The starting design is a 123-residue nanobody that sits against strands and loops of an antibiotic biosynthesis monooxygenase from Actinomycetota. All structures and binding effects here are computed by a model rather than measured.

Target sequence: MNHLRIAKYDVLKGTSKEVAEVAVGPGGILDIYRSMPGFQAYSLLEIDAITVMGITAWETHEEAEAATRAAAEWVATHLEGRIHRTSNEIGDSLFWEGVMSK

Starting nanobody: EVQLVESGGGLVQPGGSLRLSCAASGFTFSIVFMSWVRQAPGKGLEWIGRINSDGITGYNPSLKSLVTISRDNSKNTLYLQMNSLRAEDTATYYCARKPLLGSSVFGDSKYYWGQGTTVTVSS

Modelled complex:
């Protein structure tokens, strides 16, 4: 069973692509997620040039909650004033079909 | 006091163009998101698009080909350029400032919007 954390952010300064570069670059949140128990997947969606949606998948609901806290701390230290979270949801997938290619 | 005053509405023929303005005061305009929304008679609010502090925009996909949002931070003014107007674009158009939660500089949680300016597209 996958537990997905889905969060939407406004990009107050700069672009969605620049946020993605920080997220996967040195000291980025991707490396933090990879180190956390239960990590399965991460994607950052460009909804438009100033809106992103982060999707992470975890083995347990509690791990998805821990990911939410880790993301908030990382944003507060690395992207303060540049992005603002507008929603955050944790859900259990009722089914999952397919494989996402890189 | 936060004030947003829209202007530039009026009667325009189908296929025509119109530029709306929004004069902003009472806050630091240059560091906030600004948005345009509209409300057709008898309908709900429809989001048009928004613009961040650097002038980068995001649009409602159904309207993206018709509209351009810009800002002039030196004049505290937000703009909406509309082209190829159709009868269904008849609406009252509002500019809005979205709340910026979680920041002491932007600790105001209220949505602000103006009185609106009316655009009528009719032959």
């Amino acid at each position: 069973m996958n537990h997905l954390r889905i969060a939407k952010y406004d990009v107050l300064k700069g672009t969605s692509k620049e946020v993605a570069e920080v997220a996967v670059g040195p000291g980025g949140i991707l490396d933090i997620y990879r180190s956390m128990p239960g990590f399965q997947a991460y994607s950052l969606l460009e909804i438009d040039a100033i809106t992103v949606m982060g999707i992470t998948a975890w083995e347990t609901h509690e791990e998805a909650e821990a990911a939410t806290r880790a993301a908030a701390e990382w944003v507060a230290t690395h992207l303060e004033g540049r992005i603002h979270r507008t929603s955050n949801e944790i859900g259990d997938s009722l089914f999952w079909e397919g494989v996402m290619s890189k | 006091e936060v004030q947003l005053v829209e202007s530039g509405g009026g009667l325009v023929q189908p296929g025509g163009s119109l530029r709306l303005s929004c004069a902003a005061s009472g806050f630091t305009f240059s560091i906030v998101f600004m948005s345009w929304v509209r409300q057709a008679p008898g309908k709900g609010l429809e989001w048009i698009g928004r613009i961040n502090s650097d002038g980068i925009t995001g649009y409602n996909p159904s309207l993206k080909s018709l509209v351009t949002i810009s800002r002039d931070n030196s004049k505290n003014t937000l703009y909406l350029q509309m082209n190829s107007l159709r009868a269904e674009d008849t609406a009252t158009y509002y500019c809005a400032r979205k709340p910026l939660l979680g920041s002491s500089v932007f600790g105001d949680s209220k949505y602000y919007w103006g009185q609106g300016t009316t655009v009528t597209v009719s032959s």

Residues are numbered sequentially along each chain, not by an antibody scheme. CDR2 supplies much of the interface: its N52, S53 and D54 hydrogen-bond to the target backbone along V11 to G14, while its I56 rests against target G14, T15 and I50. From CDR1, F33 covers target D10, V11, L12 and I50. Binder R50 and K98 both form salt bridges with target D10, and in CDR3 the backbone of L101 hydrogen-bonds to target H84.

## Variant 1: L100S

The CDR3 mutation L100S ranks about level with the starting design, which remains the incumbent, or best design so far. Leucine only grazes target L12, and serine does little more with L12 and H84. With so little contact, swapping a greasy side chain for a small polar one seems to matter little.

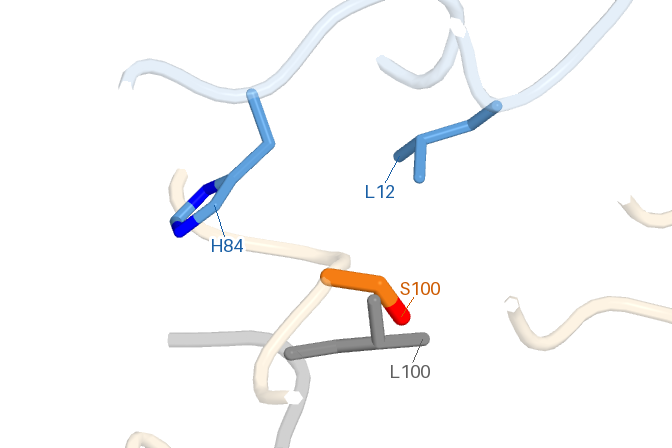
L100S near target L12 and H84, with the old side chain in gray, the new one in orange and target residues in blue. These views use one predicted model apiece and draw its polar contacts as dashes; the text follows the consensus of the predictions, so the two can differ.

## Variant 2: S53L

In CDR2, S53L gives a better predicted binder and becomes the incumbent. The main-chain hydrogen bond with target L12 survives, while serine's additional bond to that backbone gives way to packing against target L12 and K13. Leucine plausibly suits this spot because even lysine offers a long hydrocarbon stem. Elsewhere, binder N52 gains a bond to the L12 backbone and binder D54 settles against K13, though K98 loses its salt bridge to target D10.

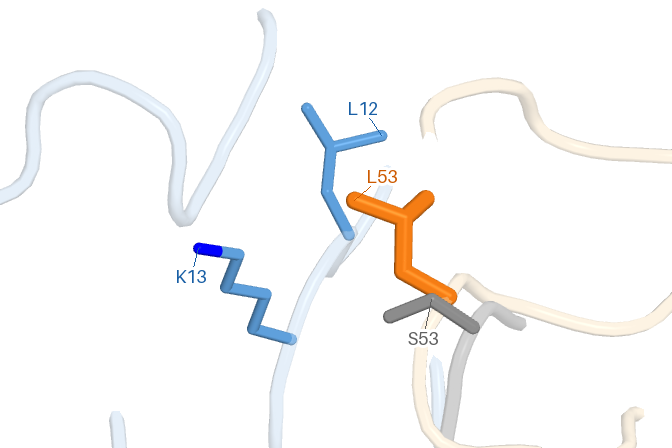
S53L beside target L12 and K13.

## Variant 3: L53W

L53W ranks far worse than the incumbent. Where leucine lies against target L12 and K13, tryptophan leaves the model unable to place the nanobody reliably. The rigid double ring may be too bulky for this site.

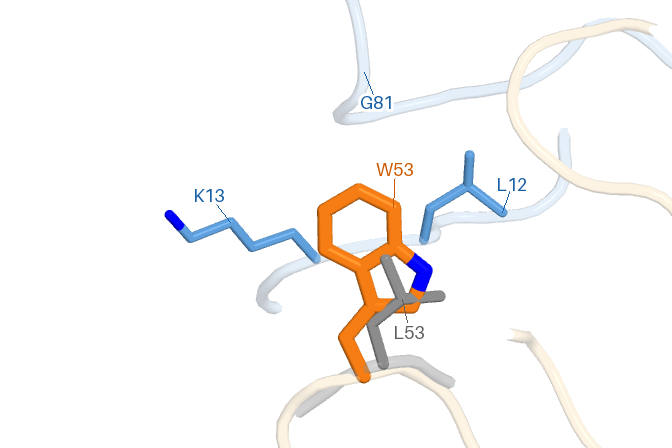
L53W with target L12, K13 and G81.

## Variant 4: L53G

With L53G, the design scores far below the incumbent, so leucine stays. No trustworthy complex emerges. Glycine could in principle keep the main-chain bond to target L12, but it has no side chain for packing or hydrogen bonding and probably loosens the loop.

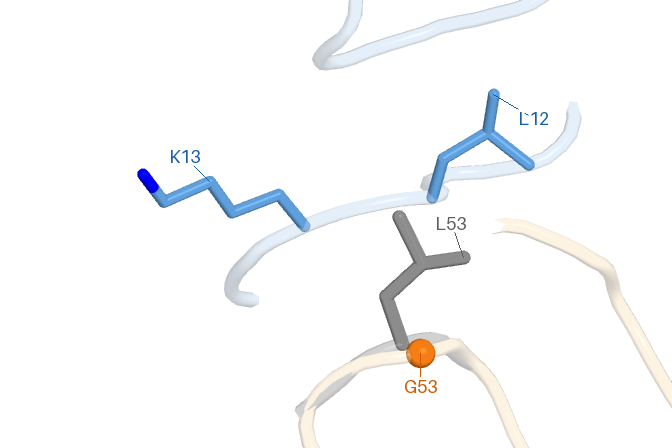
L53G next to target L12 and K13.

## Variant 5: F33R

The CDR1 mutation F33R comes out far behind in the prediction and is dropped. Phenylalanine covers target D10, L12 and I50, whereas the arginine variant has no dependable placement. A positive charge may sit badly on this partly hydrophobic patch, especially with binder R50 already engaging D10.

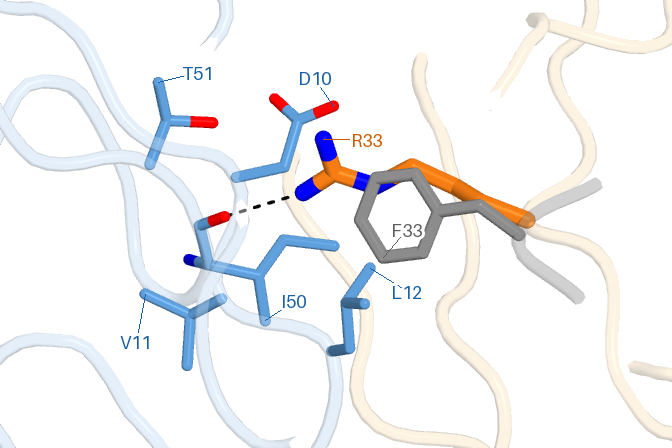
F33R among target D10, V11, L12, I50 and T51.

## Variant 6: G58L

G58L, in CDR2, is a poorer predicted binder, and glycine is retained. Glycine skims target D48 and I50, while leucine presses against D48 and binder R50 gains a salt bridge to that same aspartate. However, binder I56 loses touch with target T15, suggesting that the added bulk shifts the loop from a better fit.

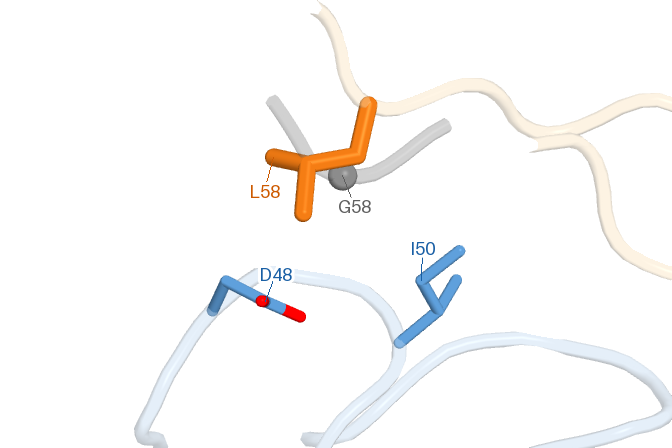
G58L near target D48 and I50.

## Variant 7: R50T and T57A

Together, the CDR2 mutations R50T and T57A rank better, and both enter the incumbent. Threonine gives up arginine's salt bridge with target D10 and hydrogen bond to target T51, leaning on target I50 instead. Binder K98 resumes its bridge to D10, which may compensate. Position 57 hardly reaches target A49 and I50 before or after. This comparison alone cannot say which mutation helps.

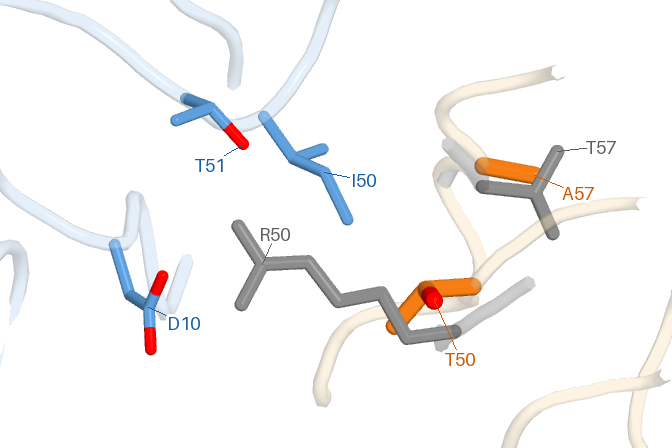
R50T and T57A, with target D10, I50 and T51.

## Variant 8: F33R and L53R

Combining F33R with L53R scores below the incumbent, and neither is kept. Binder R33 maintains contact with target D10 and L12 and forms a salt bridge to D10, while K98 loses its own. Binder R53 still touches target K13 but loses both its packing and its main-chain bond with L12. The new charge pair seems merely to replace an old one while the hold on L12 loosens, though the two effects cannot be separated.

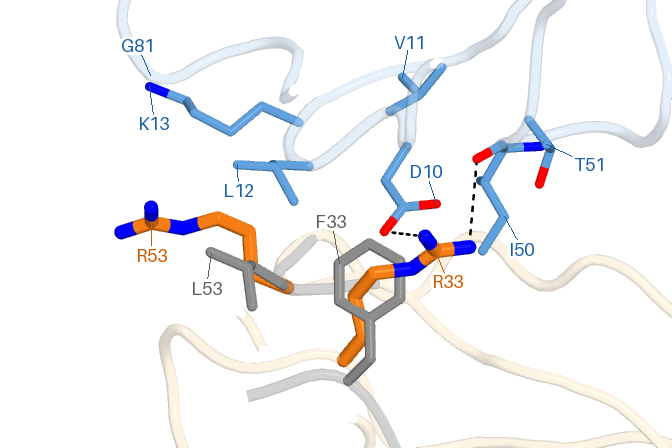
F33R and L53R amid target D10 to K13, I50, T51 and G81.

## Variant 9: K98I

K98I in CDR3 ranks worse, leaving the incumbent in place. Isoleucine makes no lasting contact with the target, so the salt bridge to target D10 disappears, and binder L53 also stops packing against target L12. With threonine at binder position 50, there is probably no positive partner to take over at D10.

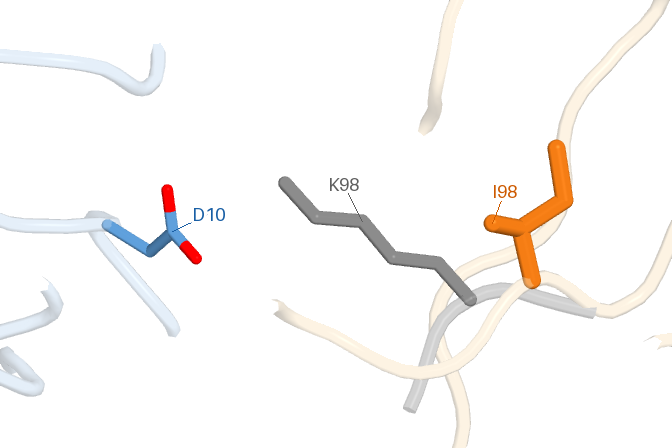
K98I and target D10.

## Variant 10: N52Y

The CDR2 mutation N52Y yields a far poorer predicted binder and is discarded. Asparagine's compact amide hydrogen-bonds to the backbone of target V11 and G14 while nestling against target L12 and I50. With tyrosine, the model finds no convincing arrangement, likely because the ring can neither fit that space nor reproduce those bonds.

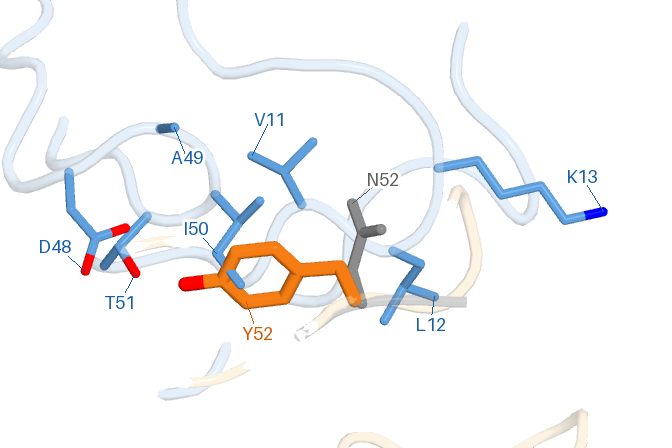
N52Y laid onto the earlier design's pose, with target V11 to K13 and D48 to T51.

## Variant 11: T50R

The reversion T50R comes out ahead in the prediction and becomes the incumbent. Arginine keeps contact with target I50 and recovers the salt bridge to target D10 and hydrogen bond to target T51, while binder K98 again lets go of D10. Its long reach appears to serve this patch more fully than threonine can.

This design differs from variant 2 only by T57A, so the alanine looks responsible for the gain in variant 7. Its faint contacts do not explain why.

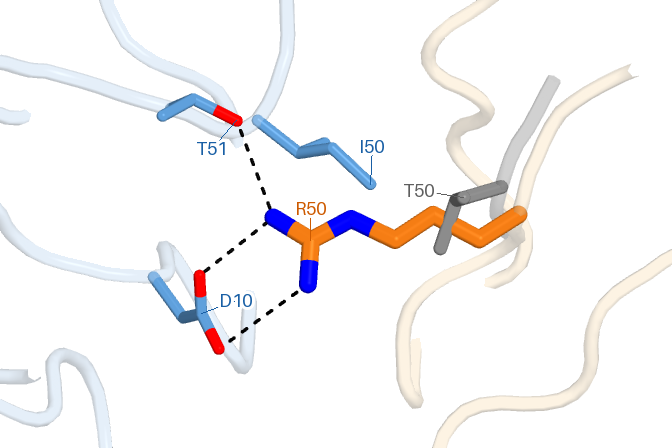
T50R facing target D10, I50 and T51.

## Variant 12: R50W and L53S

R50W paired with L53S ranks far worse, and both are dropped. The docking becomes too uncertain to read. Tryptophan removes the charge that pairs with target D10, and serine removes the hydrocarbon lying against target L12 and K13. Since the starting design docks with S53, tryptophan is the likelier cause, but it is not tested alone.

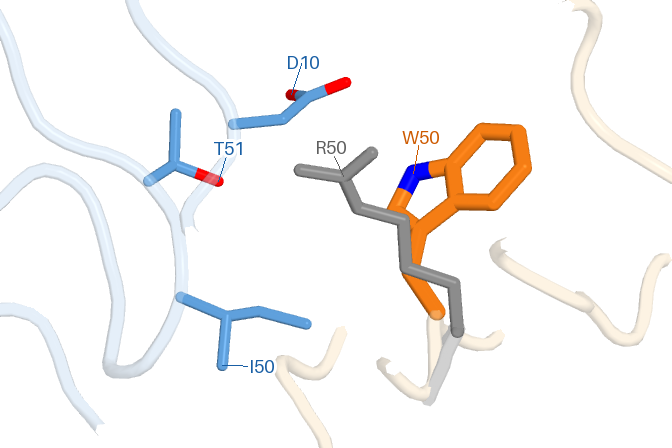
R50W with target D10, I50 and T51.

## Variant 13: L101S

In CDR3, L101S scores about the same as the incumbent, which keeps its leucine. The backbone hydrogen bond to target H84 persists, while packing moves from H84 to target T86. The main chain may matter more here than the side chain's size.

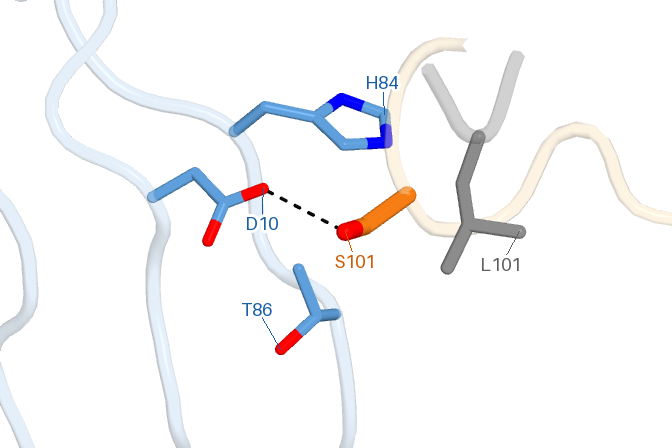
L101S with target D10, H84 and T86, the old binder laid onto the new pose.

## Variant 14: I56T

I56T, in CDR2, comes out behind in the prediction and is set aside. Threonine still touches target I50 and adds a hydrogen bond to the backbone of target G14, but gives up isoleucine's packing against G14 and T15. Hydrophobic coverage of this loop seems worth more than the polar bond.

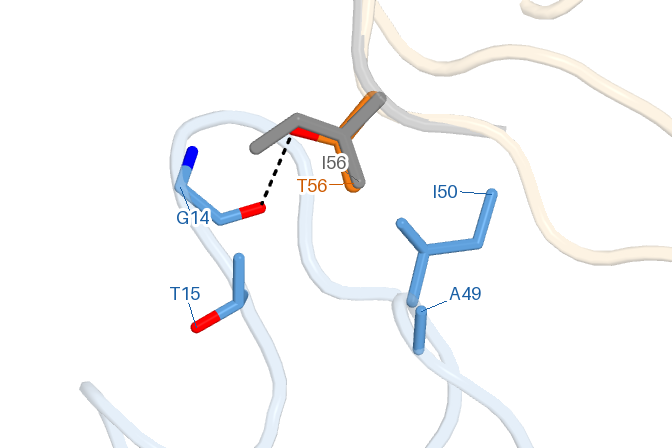
I56T beside target G14, T15, A49 and I50.

## Variant 15: A57T and L101D

A57T with L101D makes a poorer predicted binder, so the incumbent stands. Position 57 stays at the fringe of target A49 and I50. Binder D101 loses the backbone bond to target H84 and scarcely reaches that residue, although K98 regains its bridge to target D10. Both losing the hold on H84 and undoing the favorable alanine could contribute.

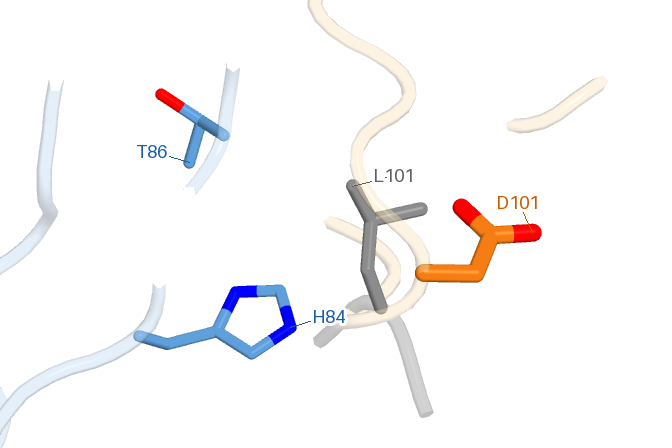
L101D near target H84 and T86.

## Variant 16: F33M and K98N

The pair F33M and K98N scores above the incumbent and replaces it. Methionine keeps phenylalanine's contact with target D10 and L12 but not with target I50. Neither lysine nor asparagine at position 98 steadily engages the target here. The contacts do not account for the gain, and neither mutation can claim it alone, though the lysine is plausibly dispensable now that binder R50 pairs with D10.

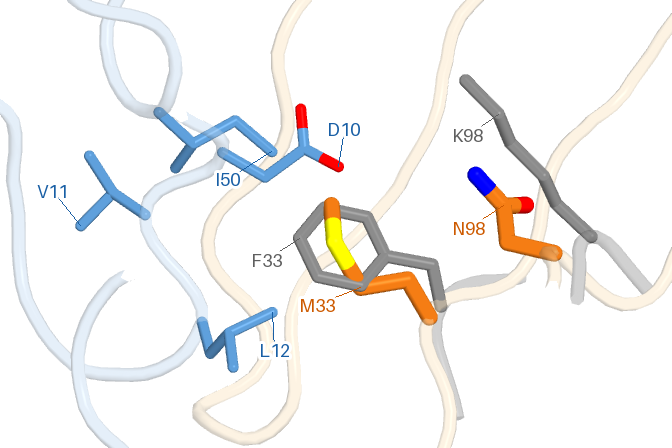
F33M and K98N with target D10, V11, L12 and I50.

## Variant 17: D54L

D54L in CDR2 ranks worse and is not carried forward. Leucine preserves the contact with target K13 but cannot make aspartate's hydrogen bond to the backbone of target G14. This position appears to need a polar group.

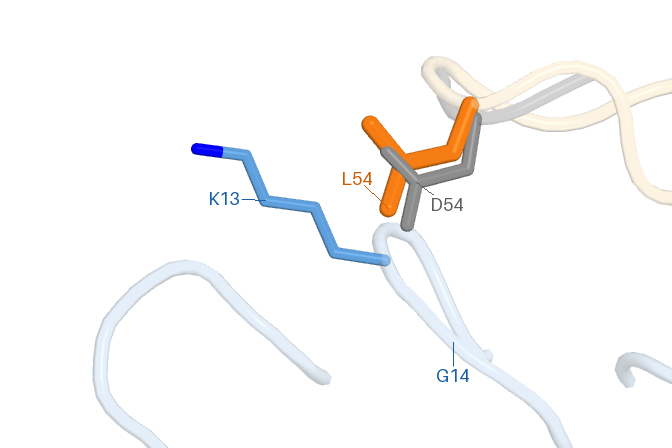
D54L beside target K13 and G14.

## The resulting design

The overall best is variant 16, carrying F33M, S53L, T57A and K98N. It ranks far better than the start, and its interface is predicted with confidence.

Final nanobody: EVQLVESGGGLVQPGGSLRLSCAASGFTFSIVMMSWVRQAPGKGLEWIGRINLDGIAGYNPSLKSLVTISRDNSKNTLYLQMNSLRAEDTATYYCARNPLLGSSVFGDSKYYWGQGTTVTVSS

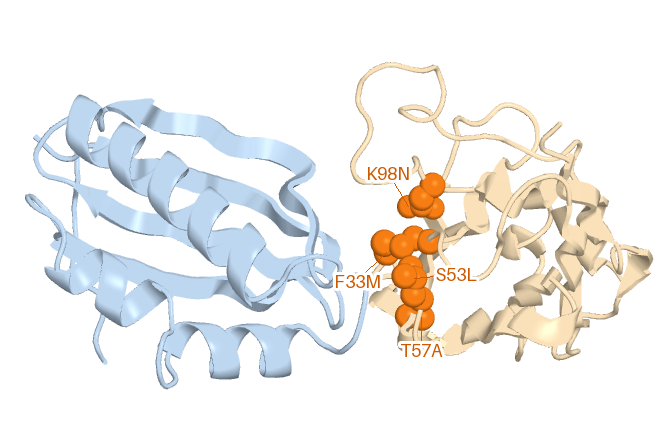
The whole final complex, with the target in pale blue, the binder in pale orange and side chains that differ from the start as orange spheres.

## What this target wants

The predictions favor a CDR2 that follows the target from V11 to T15, mixing backbone hydrogen bonds with moderate hydrophobic bulk. On the binder, that means compact polar N52 and D54 alongside aliphatic L53 and I56. Target D10 appears to want a positive partner, best supplied by R50, which also reaches target I50 and T51. K98 can stand in when that arginine is absent.

Around this core, the favored binder has a nonpolar side chain at 33 over target L12 (methionine, tested only together with N98), small residues at 57 and 58, and leucine or serine at 101 preserving the backbone bond to target H84.

The predictions argue against large aromatics at 52, 53 and probably 50, glycine at 53, arginine at 33, leucine at 54 or 58, and threonine at 56. An added salt bridge or hydrogen bond is no guarantee of better predicted binding when it costs existing packing along the target loop.